# Side-chain changes in a minibinder against a PIN family protein

Target, a putative PIN family toxin from unclassified Candidatus Kentron: MKVVLDCNVVISAGITNGVCREVLRYVLQYAVIVTTNTIEREYIDVIRRAKFRPYADAMMALFSEVQQAAFYVEPRLSGLSLPDKDDIPYIDAAITVAADFLITGNIKHFPARQYGTVEIVSPKEFLQRMATL

Starting binder, 81 residues: QTKAASDREFFREMLAIALRLHRELAPAYESGSGEGNPEFASGVRQLRSAHRVVLRFARRLGIEVDPERVRLRDDFLRAVQ

The target site comprised Met1 and Lys2, the stretch from Tyr26 to Val32, Asn37 and Glu40, and the segment from Gln67 to Glu74. The binder met it with helices 1 and 2. All structures and binding outcomes below were computed, not measured.

## Helix 2 beside Asn37 and Glu40

Step 1 made the change Arg45→Glu. The binder's arginine had formed a salt bridge with target Glu40, hydrogen-bonded to Asn37 and lain against Tyr72. The predicted effect on binding was strongly unfavorable, and the variant could not be placed reliably. A carboxylate facing Glu40 presumably turned attraction into repulsion.

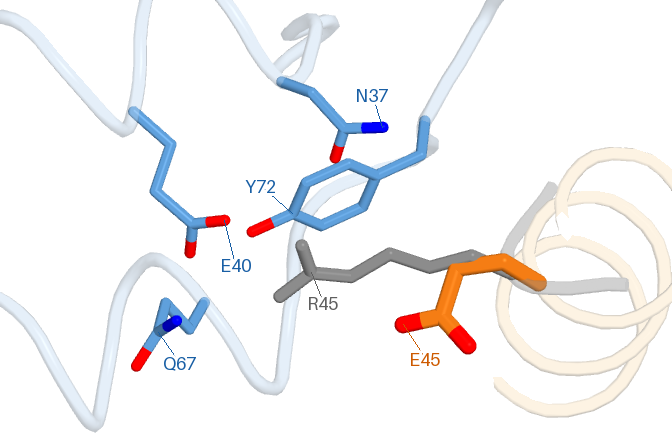
Arg45→Glu near target Asn37, Glu40 and Tyr72, with the old side chain gray, the new one orange and target residues blue. Here and below, any dashes link polar atoms that lie close in one sampled model; the text counts only contacts that most of the models share.

Step 2 tested Ser42→Thr, where the serine had hydrogen-bonded to target Glu74. In the model, the binder probably held the target about as tightly as before. Threonine bonded to Asn37 instead, apparently an even trade, and the starting design remained the running best.

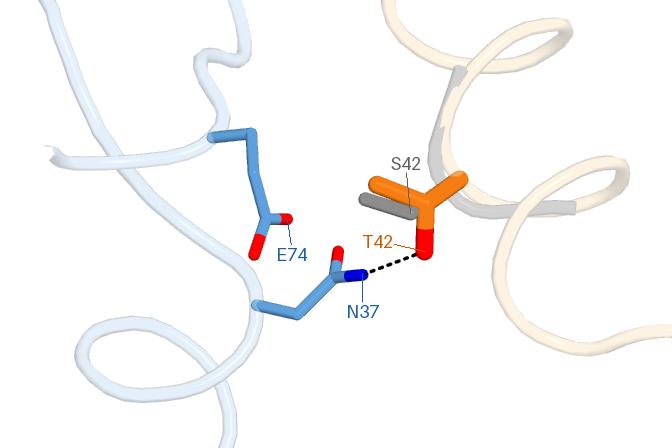
Ser42→Thr with target Asn37 and Glu74.

## Contacts along both helices

Step 3 combined Lys3→Gln and Gln46→Met, whose original side chains had touched target Tyr30 and Val73, respectively. When the pair was modeled, the complex was stabilized, and this became the running best. Gln3 still met Tyr30, Met46 lay against Phe71 and Tyr72, and binder Ser42 gained a hydrogen bond to Tyr72. Flexible, nonpolar methionine plausibly suited the aromatic surface, although neither change was tested alone.

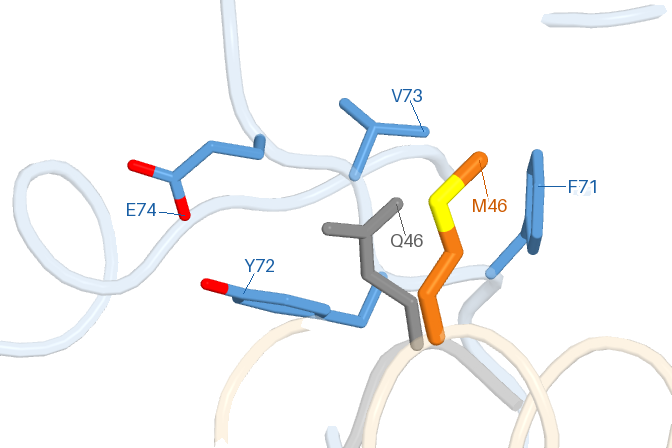
Gln46→Met beside target Phe71, Tyr72, Val73 and Glu74.

Step 4 introduced Glu13→Phe, Arg45→Asn and Arg56→Lys. Glu13 and Arg45 had formed salt bridges with target Lys2 and Glu40, and Arg56 had bonded to the backbone of Ala31. The computed effect was highly unfavorable for binding, with no dependable arrangement of the complex. Removing the charges behind those salt bridges was a likely cause.

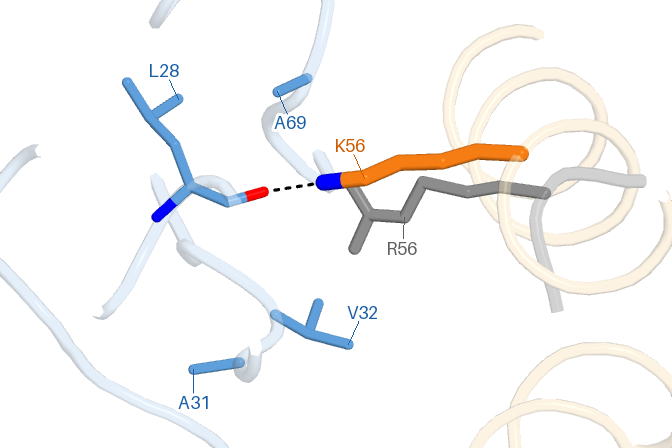
Arg56→Lys near target Leu28, Ala31, Val32 and Ala69.

Step 5 made Phe10→Ile, Arg45→Ala and Val53→Pro. In the running best, Phe10 touched target Lys2 and Val32, Arg45 engaged Asn37, Glu40 and Tyr72, and Val53 met Val32. The variant was predicted to bind far less tightly, and its position was uncertain. Alanine could not replace the arginine's polar bonds, and proline may have distorted helix 2.

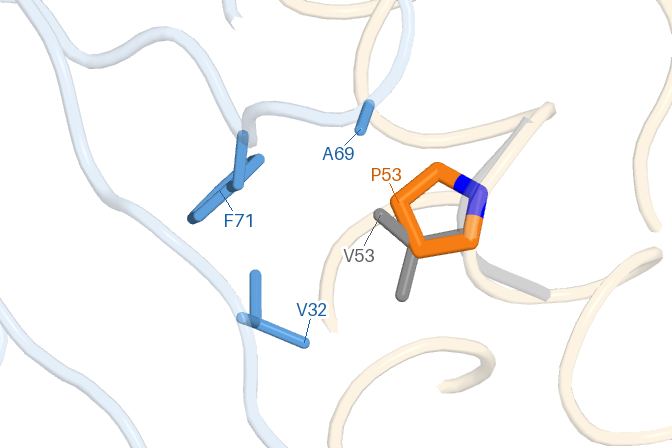
Val53→Pro, laid onto the earlier pose, near target Val32, Ala69 and Phe71.

Step 6 tested Arg45→Val alone, at the position linking to target Asn37, Glu40 and Tyr72. Modeling showed a greatly destabilized complex. Valine kept only the Tyr72 contact, while binder Ser42 and Met46 both lost theirs with that tyrosine. Nonpolar contact alone seemed a poor substitute for arginine's reach and charge.

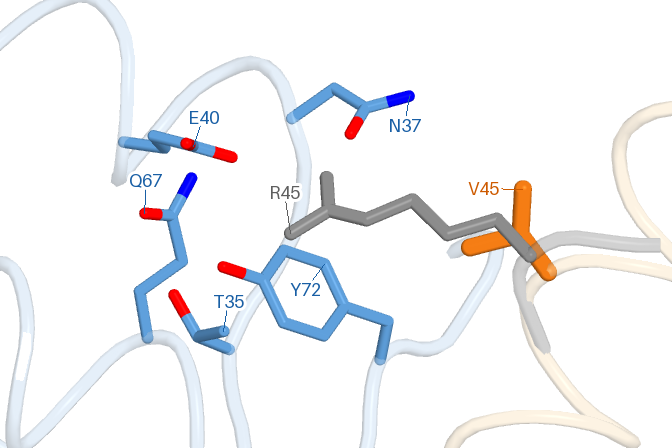
Arg45→Val among target Asn37, Glu40, Gln67 and Tyr72.

Step 7 combined Phe10→Leu, Glu13→Pro and Arg52→His. Phe10 had rested against target Lys2 and Val32, Glu13 had paired with Lys2, and Arg52 had bonded to the Gln68 backbone. The set was predicted to be very unfavorable for binding and yielded no trustworthy placement. Proline removed a salt bridge and may have disrupted helix 1, though its share of the loss was unknown.

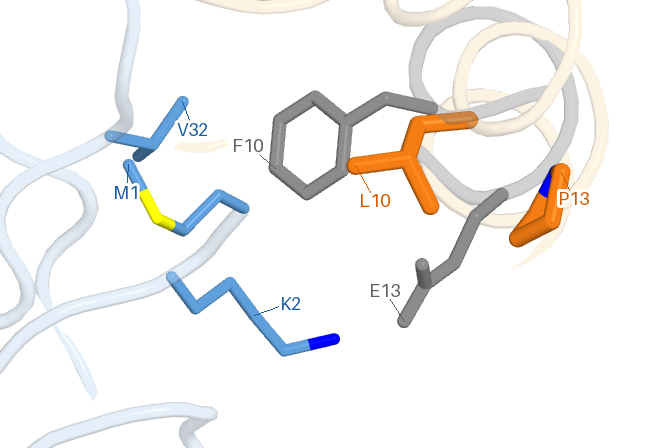
Phe10→Leu and Glu13→Pro, laid onto the earlier pose, by target Met1, Lys2 and Val32.

Step 8 introduced Met46→Lys, Ser49→Thr and Arg56→Glu. Met46 and Ser49 had both contacted target Phe71 and Tyr72, with Ser49 also bonding to the Tyr72 backbone and Arg56 to that of Ala31. Binding was expected to be much weaker, and the model settled on no clear complex. Charge on the aromatic patch, crowding at position 49 or an acid facing backbone carbonyls could each have contributed.

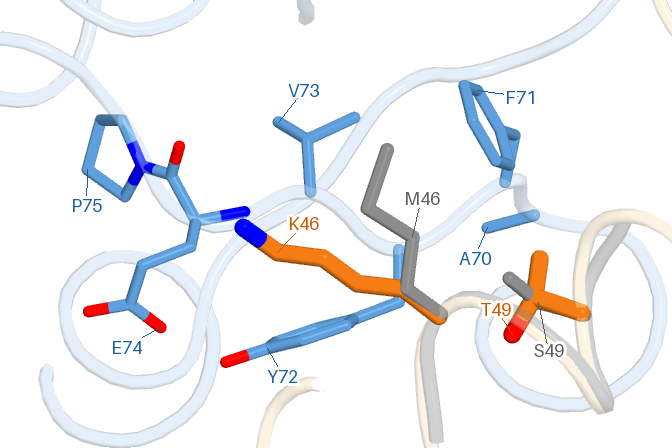
Met46→Lys and Ser49→Thr, laid onto the earlier pose, along target Ala70 to Pro75.

## The target's N terminus

Step 9 made Phe10→Ser, Glu30→Asp and Leu72→Arg in the binder. Phe10 had touched target Lys2 and Val32, while the other two had no lasting target contact. With these changes modeled, the complex was greatly stabilized, and all three entered the running best.

Ser10 hydrogen-bonded to the Met1 backbone, and Asp30 and Arg72 stayed clear of the target. Binder Met14 gained contact with Val32, Val53 with Phe71, and Arg56 with the Leu28 backbone. Ser42 lost its bond to Tyr72, and Met46 its contact with Phe71. A smaller residue at position 10 may have let the helices settle closer, but the two remote changes could also have mattered.

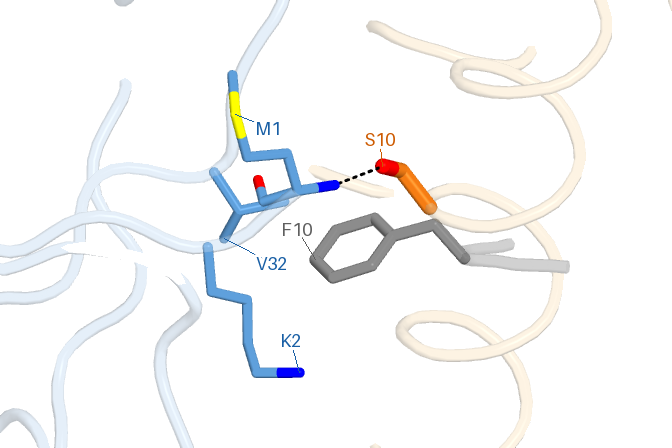
Phe10→Ser beside target Met1, Lys2 and Val32.

## Around Tyr30, Val32 and Phe71

Step 10 combined Asp7→Phe, Ala50→Phe and Phe57→Met. Asp7 had only grazed target Tyr30, Ala50 had met Phe71, and Phe57 had covered Tyr30, Ala31 and Val32. The predicted effect on binding was severely unfavorable, leaving the binder's placement unresolved. A ring at position 50 may not have fitted against Phe71, and methionine gave up the broad aromatic face at 57.

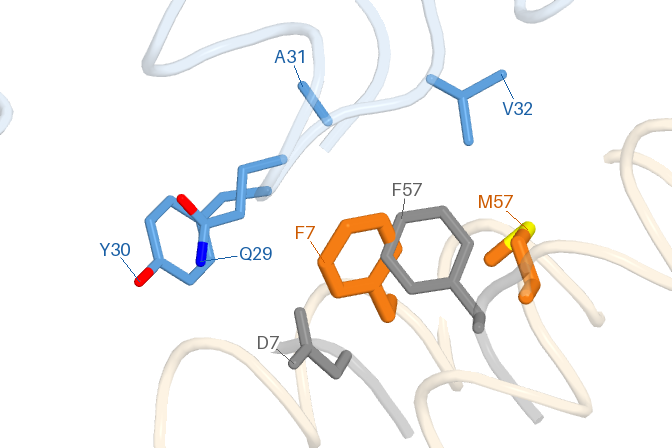
Phe57→Met and Asp7→Phe near target Gln29 to Val32.

Step 11 paired Ile17→Ala with Arg45→Leu. Ile17 had touched target Phe71, and Arg45 still engaged Asn37, Glu40 and Tyr72. The pair was predicted to leave the binder holding less tightly. Ala17 made no steady contact and Leu45 kept only Tyr72, although Met46 reached Glu74. The lost polar bonds and thinner cover over Phe71 probably outweighed that gain.

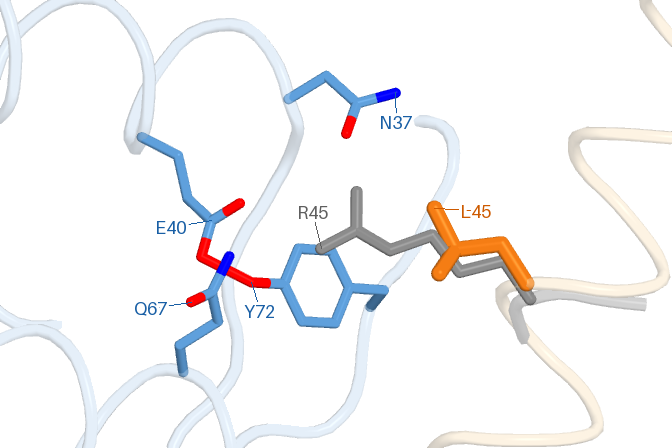
Arg45→Leu near target Asn37, Glu40, Gln67 and Tyr72.

Step 12 introduced Glu13→Arg, Ala50→Ile and Val53→Phe. Glu13 had paired with target Lys2, Ala50 had touched Phe71, and Val53 had met both Val32 and Phe71. The modeled complex was sharply destabilized and had no reliable geometry. Arginine set like charges together, and the larger side chains may have overfilled the nonpolar center.

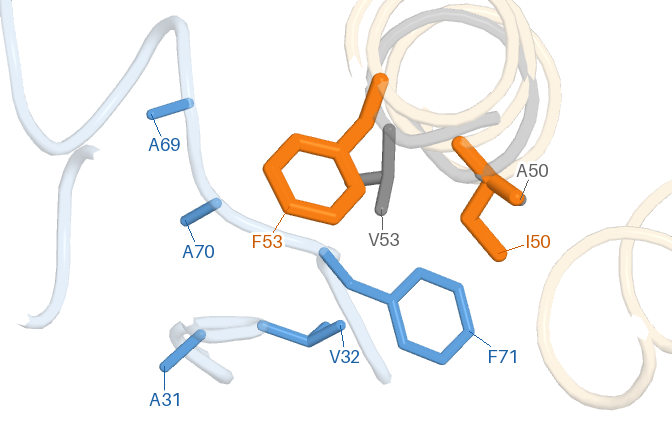
Val53→Phe and Ala50→Ile, laid onto the earlier pose, near target Val32, Ala69 and Phe71.

Step 13 made Arg45→Asp and Arg60→Tyr. Arg45 had bonded to target Asn37 and Glu40, while Arg60 had lain against Gln29 and Tyr30 and bonded to the Gln29 backbone. The computed effect was strongly unfavorable for binding, and no convincing complex emerged. As in step 1, an acid probably repelled Glu40, and the tyrosine's effect could not be separated.

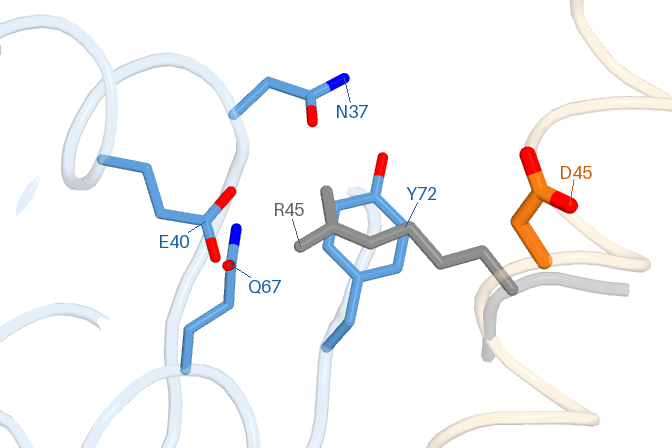
Arg45→Asp, laid onto the earlier pose, by target Asn37, Glu40 and Tyr72.

Step 14 combined Gln3→Phe, Ile17→His and Arg60→Asn. The original residues had contacted target Tyr30, Phe71, and Gln29 with Tyr30, respectively. Predicted binding was far weaker, and the binder's orientation was doubtful. Polar histidine may have suited Phe71 poorly, and asparagine may have been too short to reach Gln29.

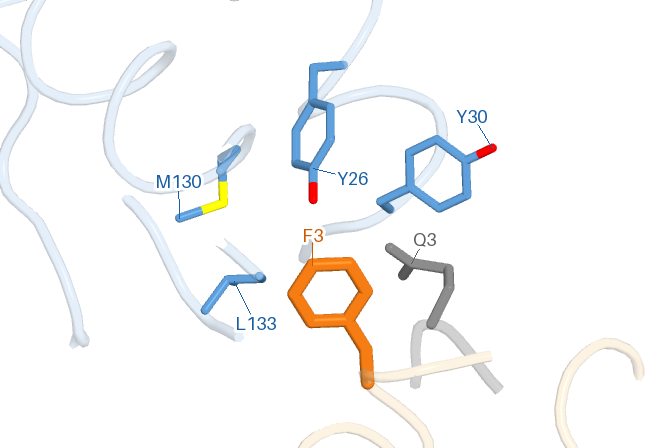
Gln3→Phe near target Tyr26, Tyr30, Met130 and Leu133.

## The periphery and center of the interface

Step 15 tested Ala26→Val, at a helix 1 position with no steady target contact. When it was modeled, the complex was stabilized, and the change joined the running best. Val26 also stayed off the target. Elsewhere, binder Gln3 gained a hydrogen bond to Tyr26, Met46 regained Phe71, and Arg52 lost its bond to the Gln68 backbone. The effect appeared indirect, and the contacts did not reveal its mechanism.

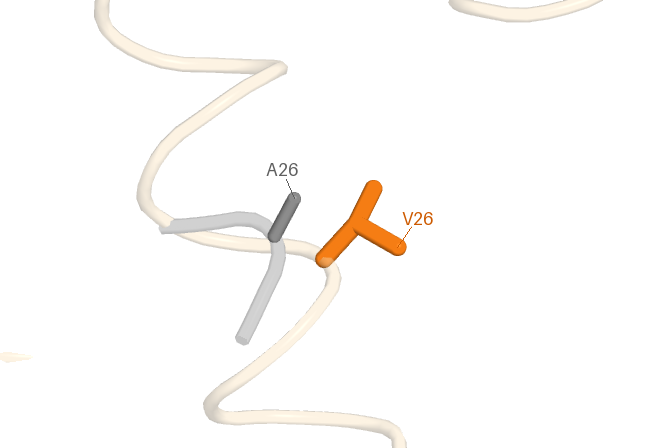
Ala26→Val, with no target residue close enough to be drawn.

Step 16 made Ser49→Asn. The serine had nestled against target Phe71 and Tyr72 and bonded to the Tyr72 backbone. The predicted effect on binding was highly unfavorable, and the variant could not be positioned with confidence. This spot probably had room only for a small side chain, consistent with the threonine variant in step 8.

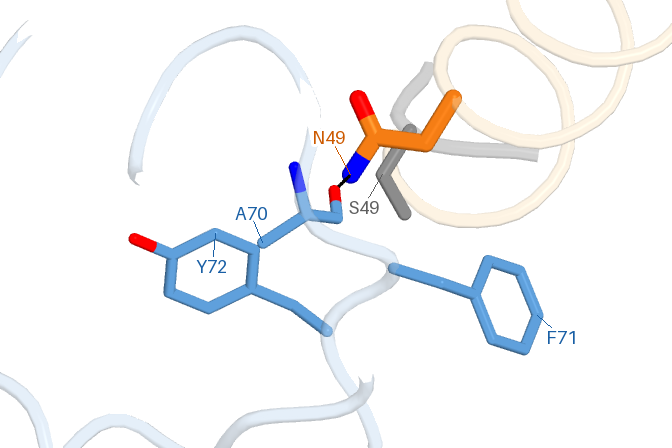
Ser49→Asn against target Ala70, Phe71 and Tyr72.

## The resulting interface

The best design came from step 15 and carried Lys3→Gln, Phe10→Ser, Ala26→Val, Glu30→Asp, Gln46→Met and Leu72→Arg. It was predicted to bind far better than the starting design, with a confidently modeled interface.

Final binder: QTQAASDRESFREMLAIALRLHRELVPAYDSGSGEGNPEFASGVRMLRSAHRVVLRFARRLGIEVDPERVRRRDDFLRAVQ

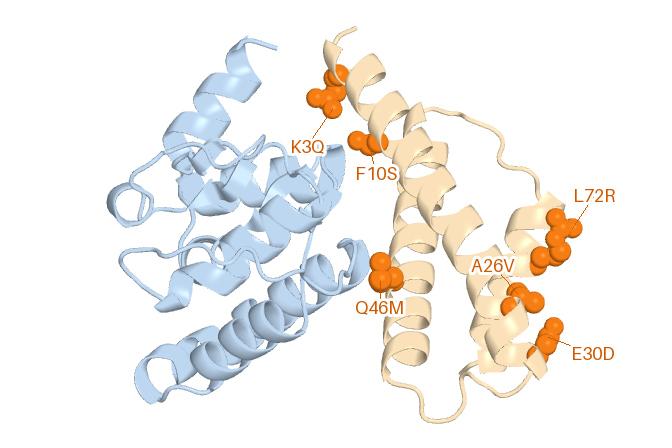
The final complex, with the target pale blue, the binder pale orange and side chains that differ from the start as orange spheres.

The predictions favored a nonpolar center over target Val32 and Phe71, supplied by binder Met14, Ile17, Met46, Ala50, Val53 and Phe57. Small residues were preferred closest to the target: serine at 49, bonding to the Tyr72 backbone, and, on evidence from combined changes only, alanine at 50 and valine at 53.

Around that center, the predictions favored complementary polar groups. The clearest case was Arg45, facing target Asn37 and Glu40, since every variant that replaced it fared worse. The best design also set Glu13 against Lys2, Ser10 against the Met1 backbone, Gln3 by Tyr26 and Tyr30, Arg56 along the target backbone and Arg60 against Gln29 and Tyr30. Position 42 accepted serine or threonine.

The models argued most directly against an acidic or nonpolar residue at 45 and asparagine at 49. More tentatively, they disfavored added bulk at 50 and 53, loss of the acid at 13, smaller or more polar residues at 17, and proline within either contact helix.